# Redesigning a minibinder for S-adenosylmethionine decarboxylase

The target is the S-adenosylmethionine decarboxylase proenzyme from Cyanophyceae, the precursor of an enzyme of polyamine synthesis.

Target sequence: MEFCGTHLLVEFSDCRNTELLDDLDQIEEVMREGLKVANFTLVQLFSHKFYPIGVTSVAIVSESHVSIHTYPETGHASIDIFHCSDGSLQLLRLMDYLKLHFEPSQFSYAEATRGRHLKVSTSTSACLLHSVA

The starting minibinder, 93 residues long: GSVNLSPEEKKEITEKAEKKFNLLVKHENLSESVKDFLAKILKYFKEQMSKKKAKELMEELLDMADDFLLKNDISMEDLSIIYSFIYHIVPLL

Predicted complex (target, then binder):
Amino acid sequence: MEFCGTHLLVEFSDCRNTELLDDLDQIEEVMREGLKVANFTLVQLFSHKFYPIGVTSVAIVSESHVSIHTYPETGHASIDIFHCSDGSLQLLRLMDYLKLHFEPSQFSYAEATRGRHLKVSTSTSACLLHSVA
Amino acid sequence: GSVNLSPEEKKEITEKAEKKFNLLVKHENLSESVKDFLAKILKYFKEQMSKKKAKELMEELLDMADDFLLKNDISMEDLSIIYSFIYHIVPLL
Repeated sequence: MEFCGTHLLVEFSDCRNTELLDDLDQIEEVMREGLKVANFTLVQLFSHKFYPIGVTSVAIVSESHVSIHTYPETGHASIDIFHCSDGSLQLLRLMDYLKLHFEPSQFSYAEATRGRHLKVSTSTSACLLHSVA
Repeated sequence: GSVNLSPEEKKEITEKAEKKFNLLVKHENLSESVKDFLAKILKYFKEQMSKKKAKELMEELLDMADDFLLKNDISMEDLSIIYSFIYHIVPLL
């Protein structure tokens, strides 16, 4: 299979919404609302609160999956947004919705083309080096 | 929530949305096409805020932004600004 989907690997750094980073219920609320706004269909949502701090939230969606992993100790969130077809606008809508709520001072992302020939690339609509707000 | 707005509520929401628009245009290095598009978003918001529920209006504004992105070669920064504007004005309802 030549093409299996598009994957955004998103990094939010120095997040100003520090309460969100360690609050499982708020992360689940942001995930559910972001998925609705971005037109993903939520199938199941599973989250785990780590000790001493940190949250992982994983959504199975009809379009594939979305995950959020937080590092409150450094004010950071790592996010996966995978769409198994041509869903580039849905990926961007969701990334920017999450950016609204985490309030990162810097962010970056990479786009990976999934399939037989894995590619990680920068495009005019996706900039790997854009880490300044 | 957006249906049955009083004249006072409509005025207050309009002023808040216009303030956000003016801040973006004044302090961002935006192309004329993006500035014109943000003005189109603001105009549609003001025309429809008394006629549609917030959820419906959000979907329509995001669809307008998606269409603009598909038809224009704009940067990721400009996309983020457009979505951010929509995400900040619709909740005013």

The site centres on a target helix where nonpolar Leu89, Leu92 and Leu100 flank charged Arg93 and Asp96. The starting binder meets it with helices 3 and 4. All structures and mutation effects here are computed rather than measured.

## Trial 1: P91H

Binder Pro91, in helix 4, has no steady target contact. The P91H variant is predicted to be a much stronger binder, and it becomes the running best.

His91 rests against target Leu100, and helices 1 and 3 gain contacts, including a salt bridge from binder Lys55 to target Glu33. Proline cannot donate a backbone hydrogen bond, so replacing it may also steady helix 4.

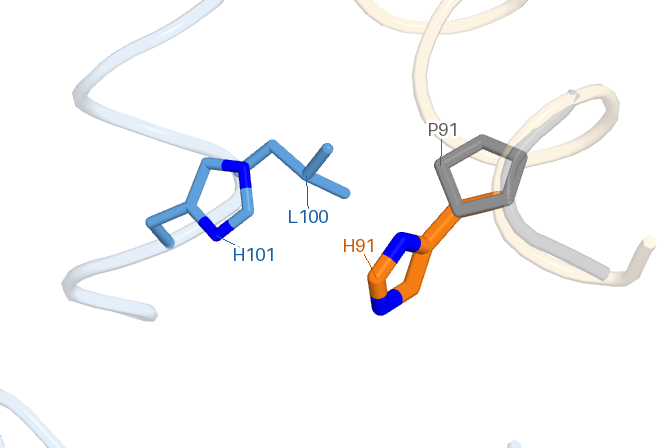
P91H near target Leu100 and His101, with the old binder laid onto the new pose (old side chain gray, new one orange, target residues blue). These views use one predicted model apiece and draw its polar contacts as dashes; the text follows the consensus of the predictions, so the two can differ.

## Trial 2: L24V/D63E

Binder Leu24, in helix 1, touches target Leu129, and Asp63, in helix 3, forms a salt bridge with target Arg93. With both mutations in place, the binder is predicted to bind far more loosely, so they are discarded.

Each new side chain only grazes its partner. Valine may be too short and glutamate too long, though either could dominate the loss.

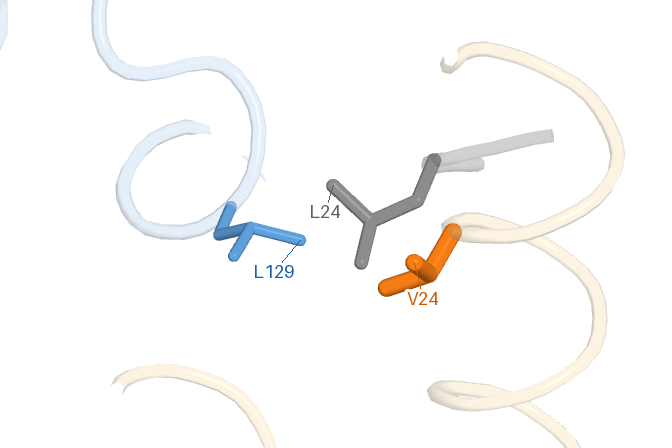
L24V beside target Leu129.

## Trial 3: H27N

Binder His27, in helix 1, lies against target Leu128. When you put H27N into the binder, predicted affinity roughly holds. The running best keeps histidine.

Asn27 still reaches Leu128, which suggests that this contact needs no ring.

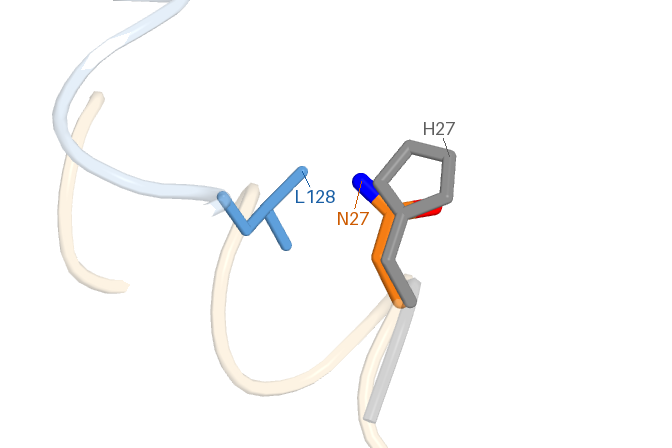
H27N beside target Leu128.

## Trial 4: D66Y/S84N

Binder Asp66, in helix 3, touches target Leu89 and pairs with Arg93. Ser84, in helix 4, brushes target Asp96, Lys99 and Leu129. In the model, D66Y/S84N appears to compromise binding severely, and it is dropped.

The variant has no reliable placement on the target. Losing the negative charge beside Arg93 is a plausible cause, but Asn84 may contribute.

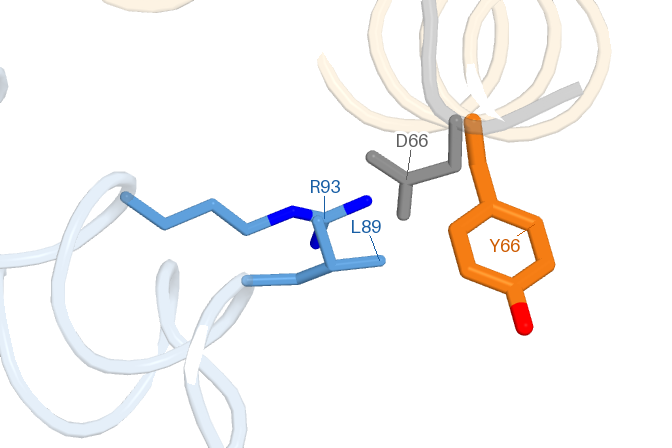
D66Y near target Leu89 and Arg93, with the variant laid onto the earlier design's pose.

## Trial 5: K20M

Binder Lys20, in helix 1, contacts target Leu129. Under K20M, computed binding stays about level, and the mutation is not adopted.

Met20 also reaches target Val132 and Ala133, while binder Lys55 loses its salt bridge. The gain and loss may cancel.

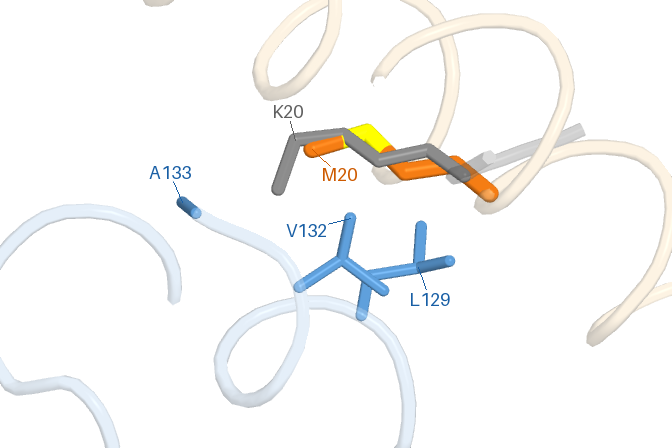
K20M with target Leu129, Val132 and Ala133.

## Trial 6: K20R/L62M

Binder Lys20 touches target Leu129, and Leu62, in helix 3, leans on target Arg93. With K20R/L62M, the binder is expected to hold the target far less firmly. Neither mutation is kept.

The modelled complex is too uncertain to show which change does the harm.

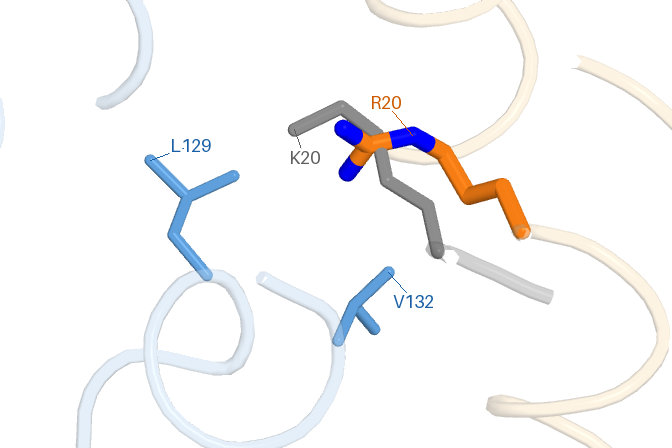
K20R near target Leu129 and Val132.

## Trial 7: Y83R

Binder Tyr83, in helix 4, lies across target Leu92, Arg93 and Asp96. As a variant of the running best, Y83R is a far weaker binder by prediction, so tyrosine stays.

No dependable pose emerges. Arginine probably sacrifices the ring's packing while bringing positive charge close to Arg93.

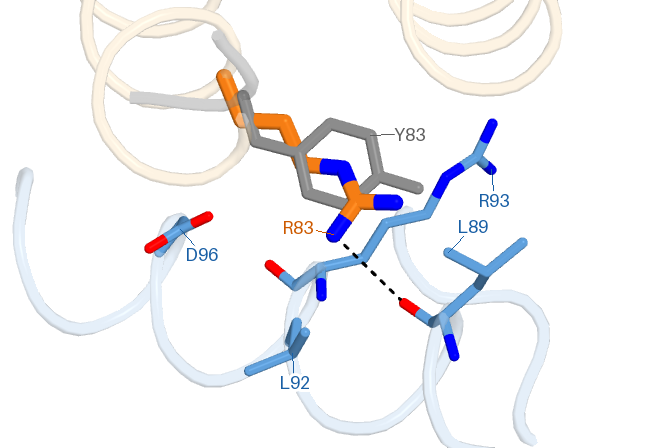
Y83R among target Leu89, Leu92, Arg93 and Asp96.

## Trial 8: Y83E

Y83E replaces the same binder ring, over target Leu92, Arg93 and Asp96, with a negative charge. Once it is made, the binder is predicted to bind much more loosely, and the mutation is rejected.

The pose is again uncertain. Since both charges fail, the likely need is for a broad, uncharged surface.

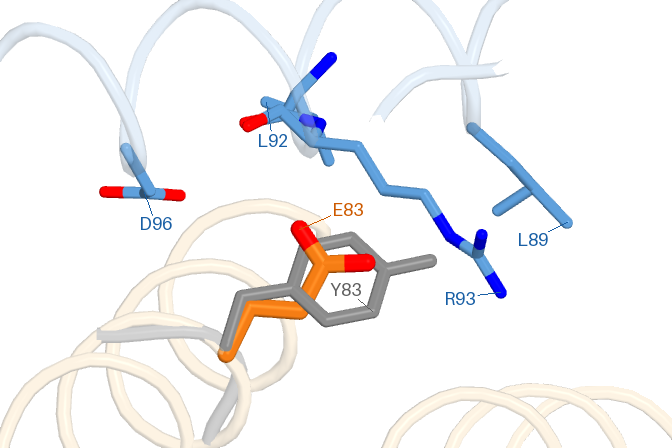
Y83E among target Leu89, Leu92, Arg93 and Asp96, with the variant laid onto the earlier design's pose.

## Trial 9: H27Y

Binder His27 still contacts target Leu128. When you introduce H27Y, predicted affinity falls sharply, and the running best stands.

The variant cannot be placed with confidence. Because asparagine is tolerated here, tyrosine may simply be too bulky.

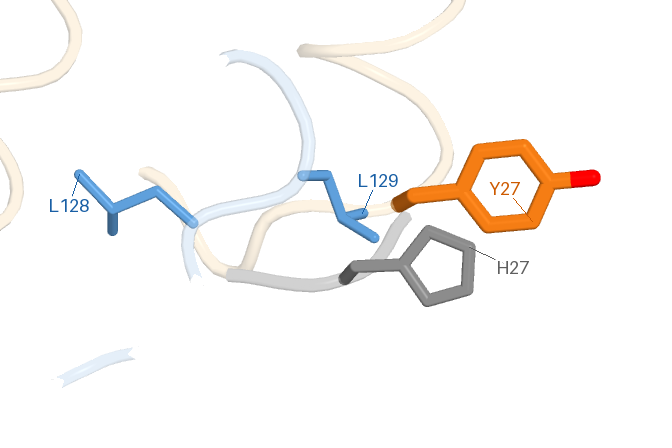
H27Y near target Leu128 and Leu129.

## Trial 10: S33E/E59Y/M76R

Binder Ser33 (helix 2) and Glu59 (helix 3) lack steady target contacts, while Met76 (helix 4) touches target Leu92. In the model, the three mutations appear to boost binding, and all enter the running best.

Binder Tyr59 covers target Val37. Arg76 keeps the Leu92 contact and adds a salt bridge to target Glu111, while binder Glu33 finds no steady partner. The additions seem to outweigh the loss of binder Asp63's salt bridge and some packing on target Leu89, but no single mutation can be credited.

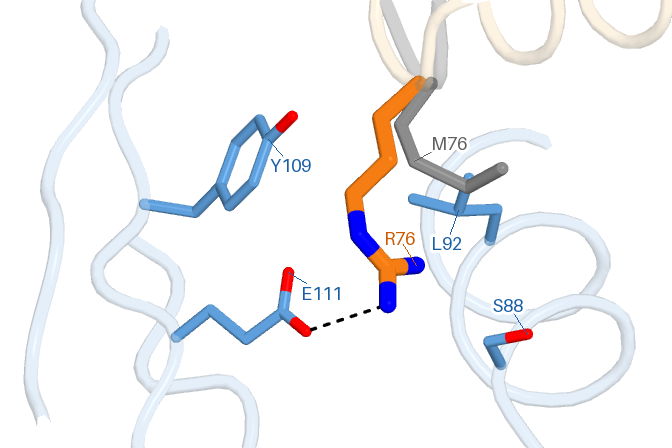
M76R with target Ser88, Leu92, Tyr109 and Glu111.

## Trial 11: R76Y/Y83W

Binder Arg76 contacts target Leu92 and Glu111, and binder Tyr83 spans target Leu92, Arg93 and Asp96. Under R76Y/Y83W, computed binding worsens greatly, so the pair is discarded.

Tyr76 gives up Glu111 but reaches target Met95 and Phe107 and hydrogen-bonds to Asp96 and Lys99. Trp83 adds target Leu89. However, the pose shifts, and helix 1 loses contacts with target Leu128 and Leu129. The bulky rings may gain local contacts at the expense of overall fit.

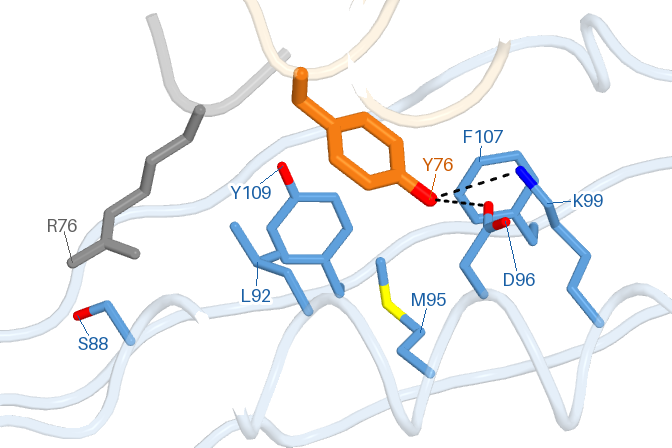
R76Y among target residues including Leu92, Met95, Asp96, Lys99 and Phe107.

## Trial 12: K20M/E28Y

Binder Lys20 touches target Leu129 and hydrogen-bonds to the backbone of Val132. Glu28, in a binder loop, contacts target Leu128. With K20M/E28Y, the binder is predicted to hold the target more firmly, and this becomes the running best.

Met20 lies against Leu129 and Val132. Tyr28 retains Leu128 and hydrogen-bonds to target Ser125 and the backbone of Ala126. The neutral result for K20M alone hints that Tyr28 matters, though that test uses an earlier design.

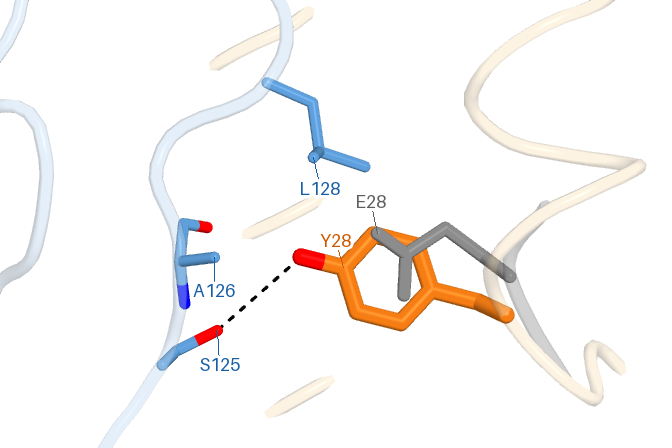
E28Y with target Ser125, Ala126 and Leu128.

## Trial 13: R76L/H88V

Binder Arg76 engages target Leu92 and Glu111, and His88, in helix 4, touches target Leu100, Leu129 and His130. The R76L/H88V variant is predicted to be a much weaker binder and is set aside.

Leu76 retains only Leu92, and Val88 only Leu129. Binder Tyr28 also loses its bond to target Ser125. The smaller side chains probably leave gaps, but their effects cannot be separated.

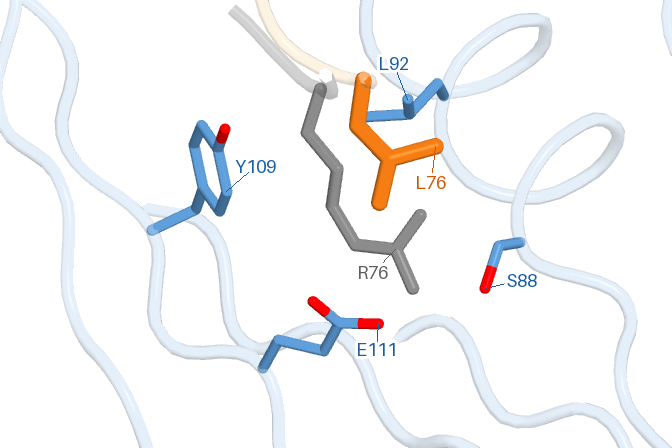
R76L with target Ser88, Leu92, Tyr109 and Glu111.

## Trial 14: K19R/K55R

Binder Lys19, in helix 1, touches target Val132, and Lys55, in helix 3, pairs with target Glu33. Once both become arginine, the binder is expected to bind much as before. The lysines stay.

Arg55 preserves the salt bridge, and Arg19 hydrogen-bonds to the backbone of target Ala133, while binder Tyr28 loses its bond to target Ala126. Keeping the charges probably explains why so little changes.

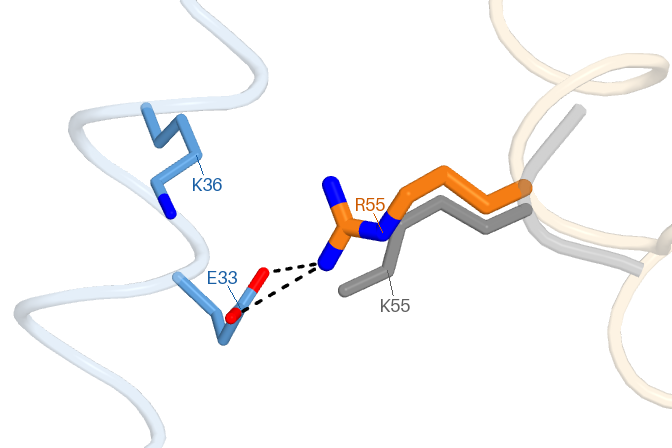
K55R near target Glu33 and Lys36.

## Trial 15: R76V/L79K

Binder Arg76 contacts target Leu92 and Glu111, and Leu79, also in helix 4, covers target Leu89 and Leu92. When you put R76V/L79K into the binder, predicted affinity rises, and both mutations join the running best.

Val76 forgoes the salt bridge and sits against target Leu92 and Tyr109. Lys79 keeps both leucine contacts, presumably through its hydrocarbon stem. Binder Asp63 regains its bridge to target Arg93, and binder Leu69 and Leu70 meet target Leu89. Together, the mutations may let helix 3 seat better.

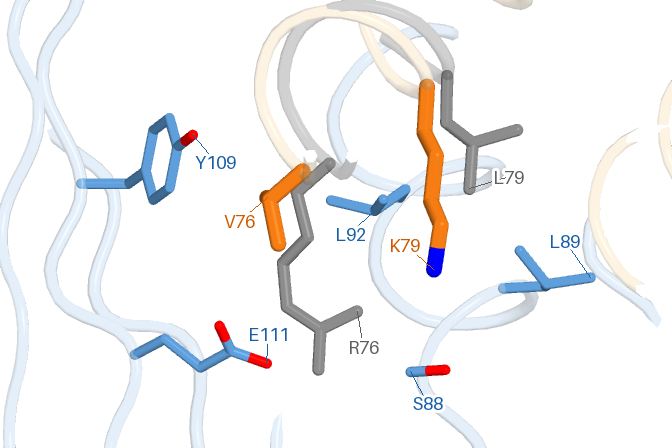
R76V/L79K with target Ser88, Leu89, Leu92, Tyr109 and Glu111.

## Trial 16: E77Q/Y87H

In helix 4, binder Glu77 skims target Tyr109 and Ser125. Binder Tyr87 contacts target Val37, Arg93, Asp96, Tyr97 and Leu100, and hydrogen-bonds to the Arg93 backbone. In the model, E77Q/Y87H appears to weaken binding greatly, and it is dropped.

His87 keeps the hydrogen bond but loses packing against Val37, Arg93 and Leu100, while Gln77 remains peripheral. The smaller ring is the likelier cause, though it is not tested alone.

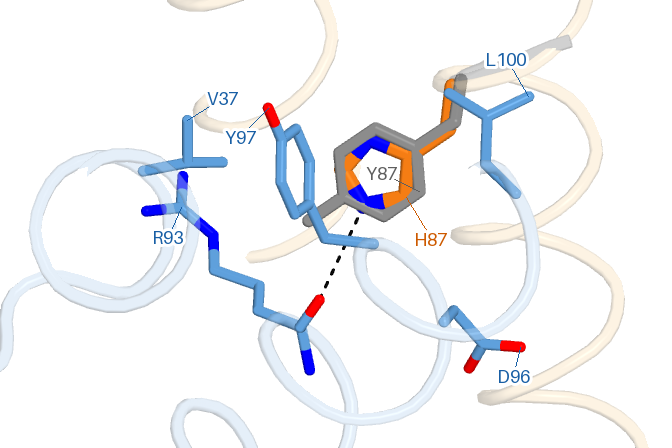
Y87H with target Val37, Arg93, Asp96, Tyr97 and Leu100.

## The final design

The best design overall comes from trial 15 and carries K20M/E28Y/S33E/E59Y/M76V/L79K/P91H. It is predicted to bind far better than the start, with a confidently modelled interface.

Final sequence: GSVNLSPEEKKEITEKAEKMFNLLVKHYNLSEEVKDFLAKILKYFKEQMSKKKAKELMYELLDMADDFLLKNDISVEDKSIIYSFIYHIVHLL

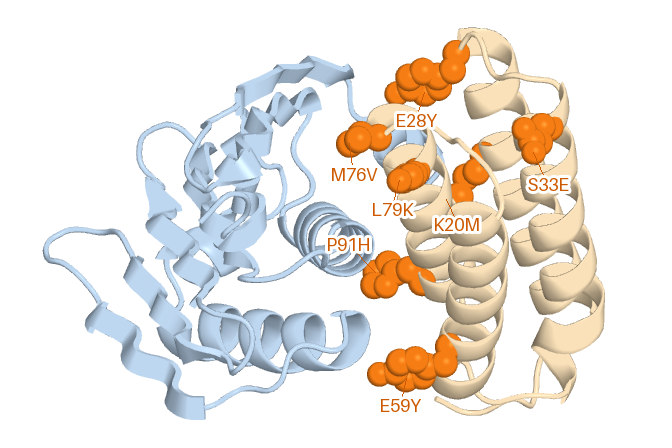
The final complex, with the target pale blue, the binder pale orange and side chains that differ from the start as orange spheres.

## What this target wants from a binder

The predictions favor tyrosines at binder positions 83 and 87, covering the target helix from Leu89 to Leu100, with histidines at binder positions 88 and 91 alongside. Around this core, binder Asp63 and Asp66 pair with target Arg93, and a positive side chain at binder position 55 pairs with target Glu33.

At the edges, the favored design sets binder Met20, Leu23 and Leu24 against the target's nonpolar Leu128, Leu129 and Val132, with binder Tyr28 adding hydrogen bonds nearby. Binder Tyr59 covers target Val37, and binder Val76 and Lys79 cover target Leu92. Most of these choices are supported only in combination.

The predictions argue against proline at binder position 91, charge at 83 and tyrosine at 27. Paired mutations also suggest caution about shrinking 24, 87 or 88, removing the charge at 66, or placing bulkier rings at 76 and 83 together.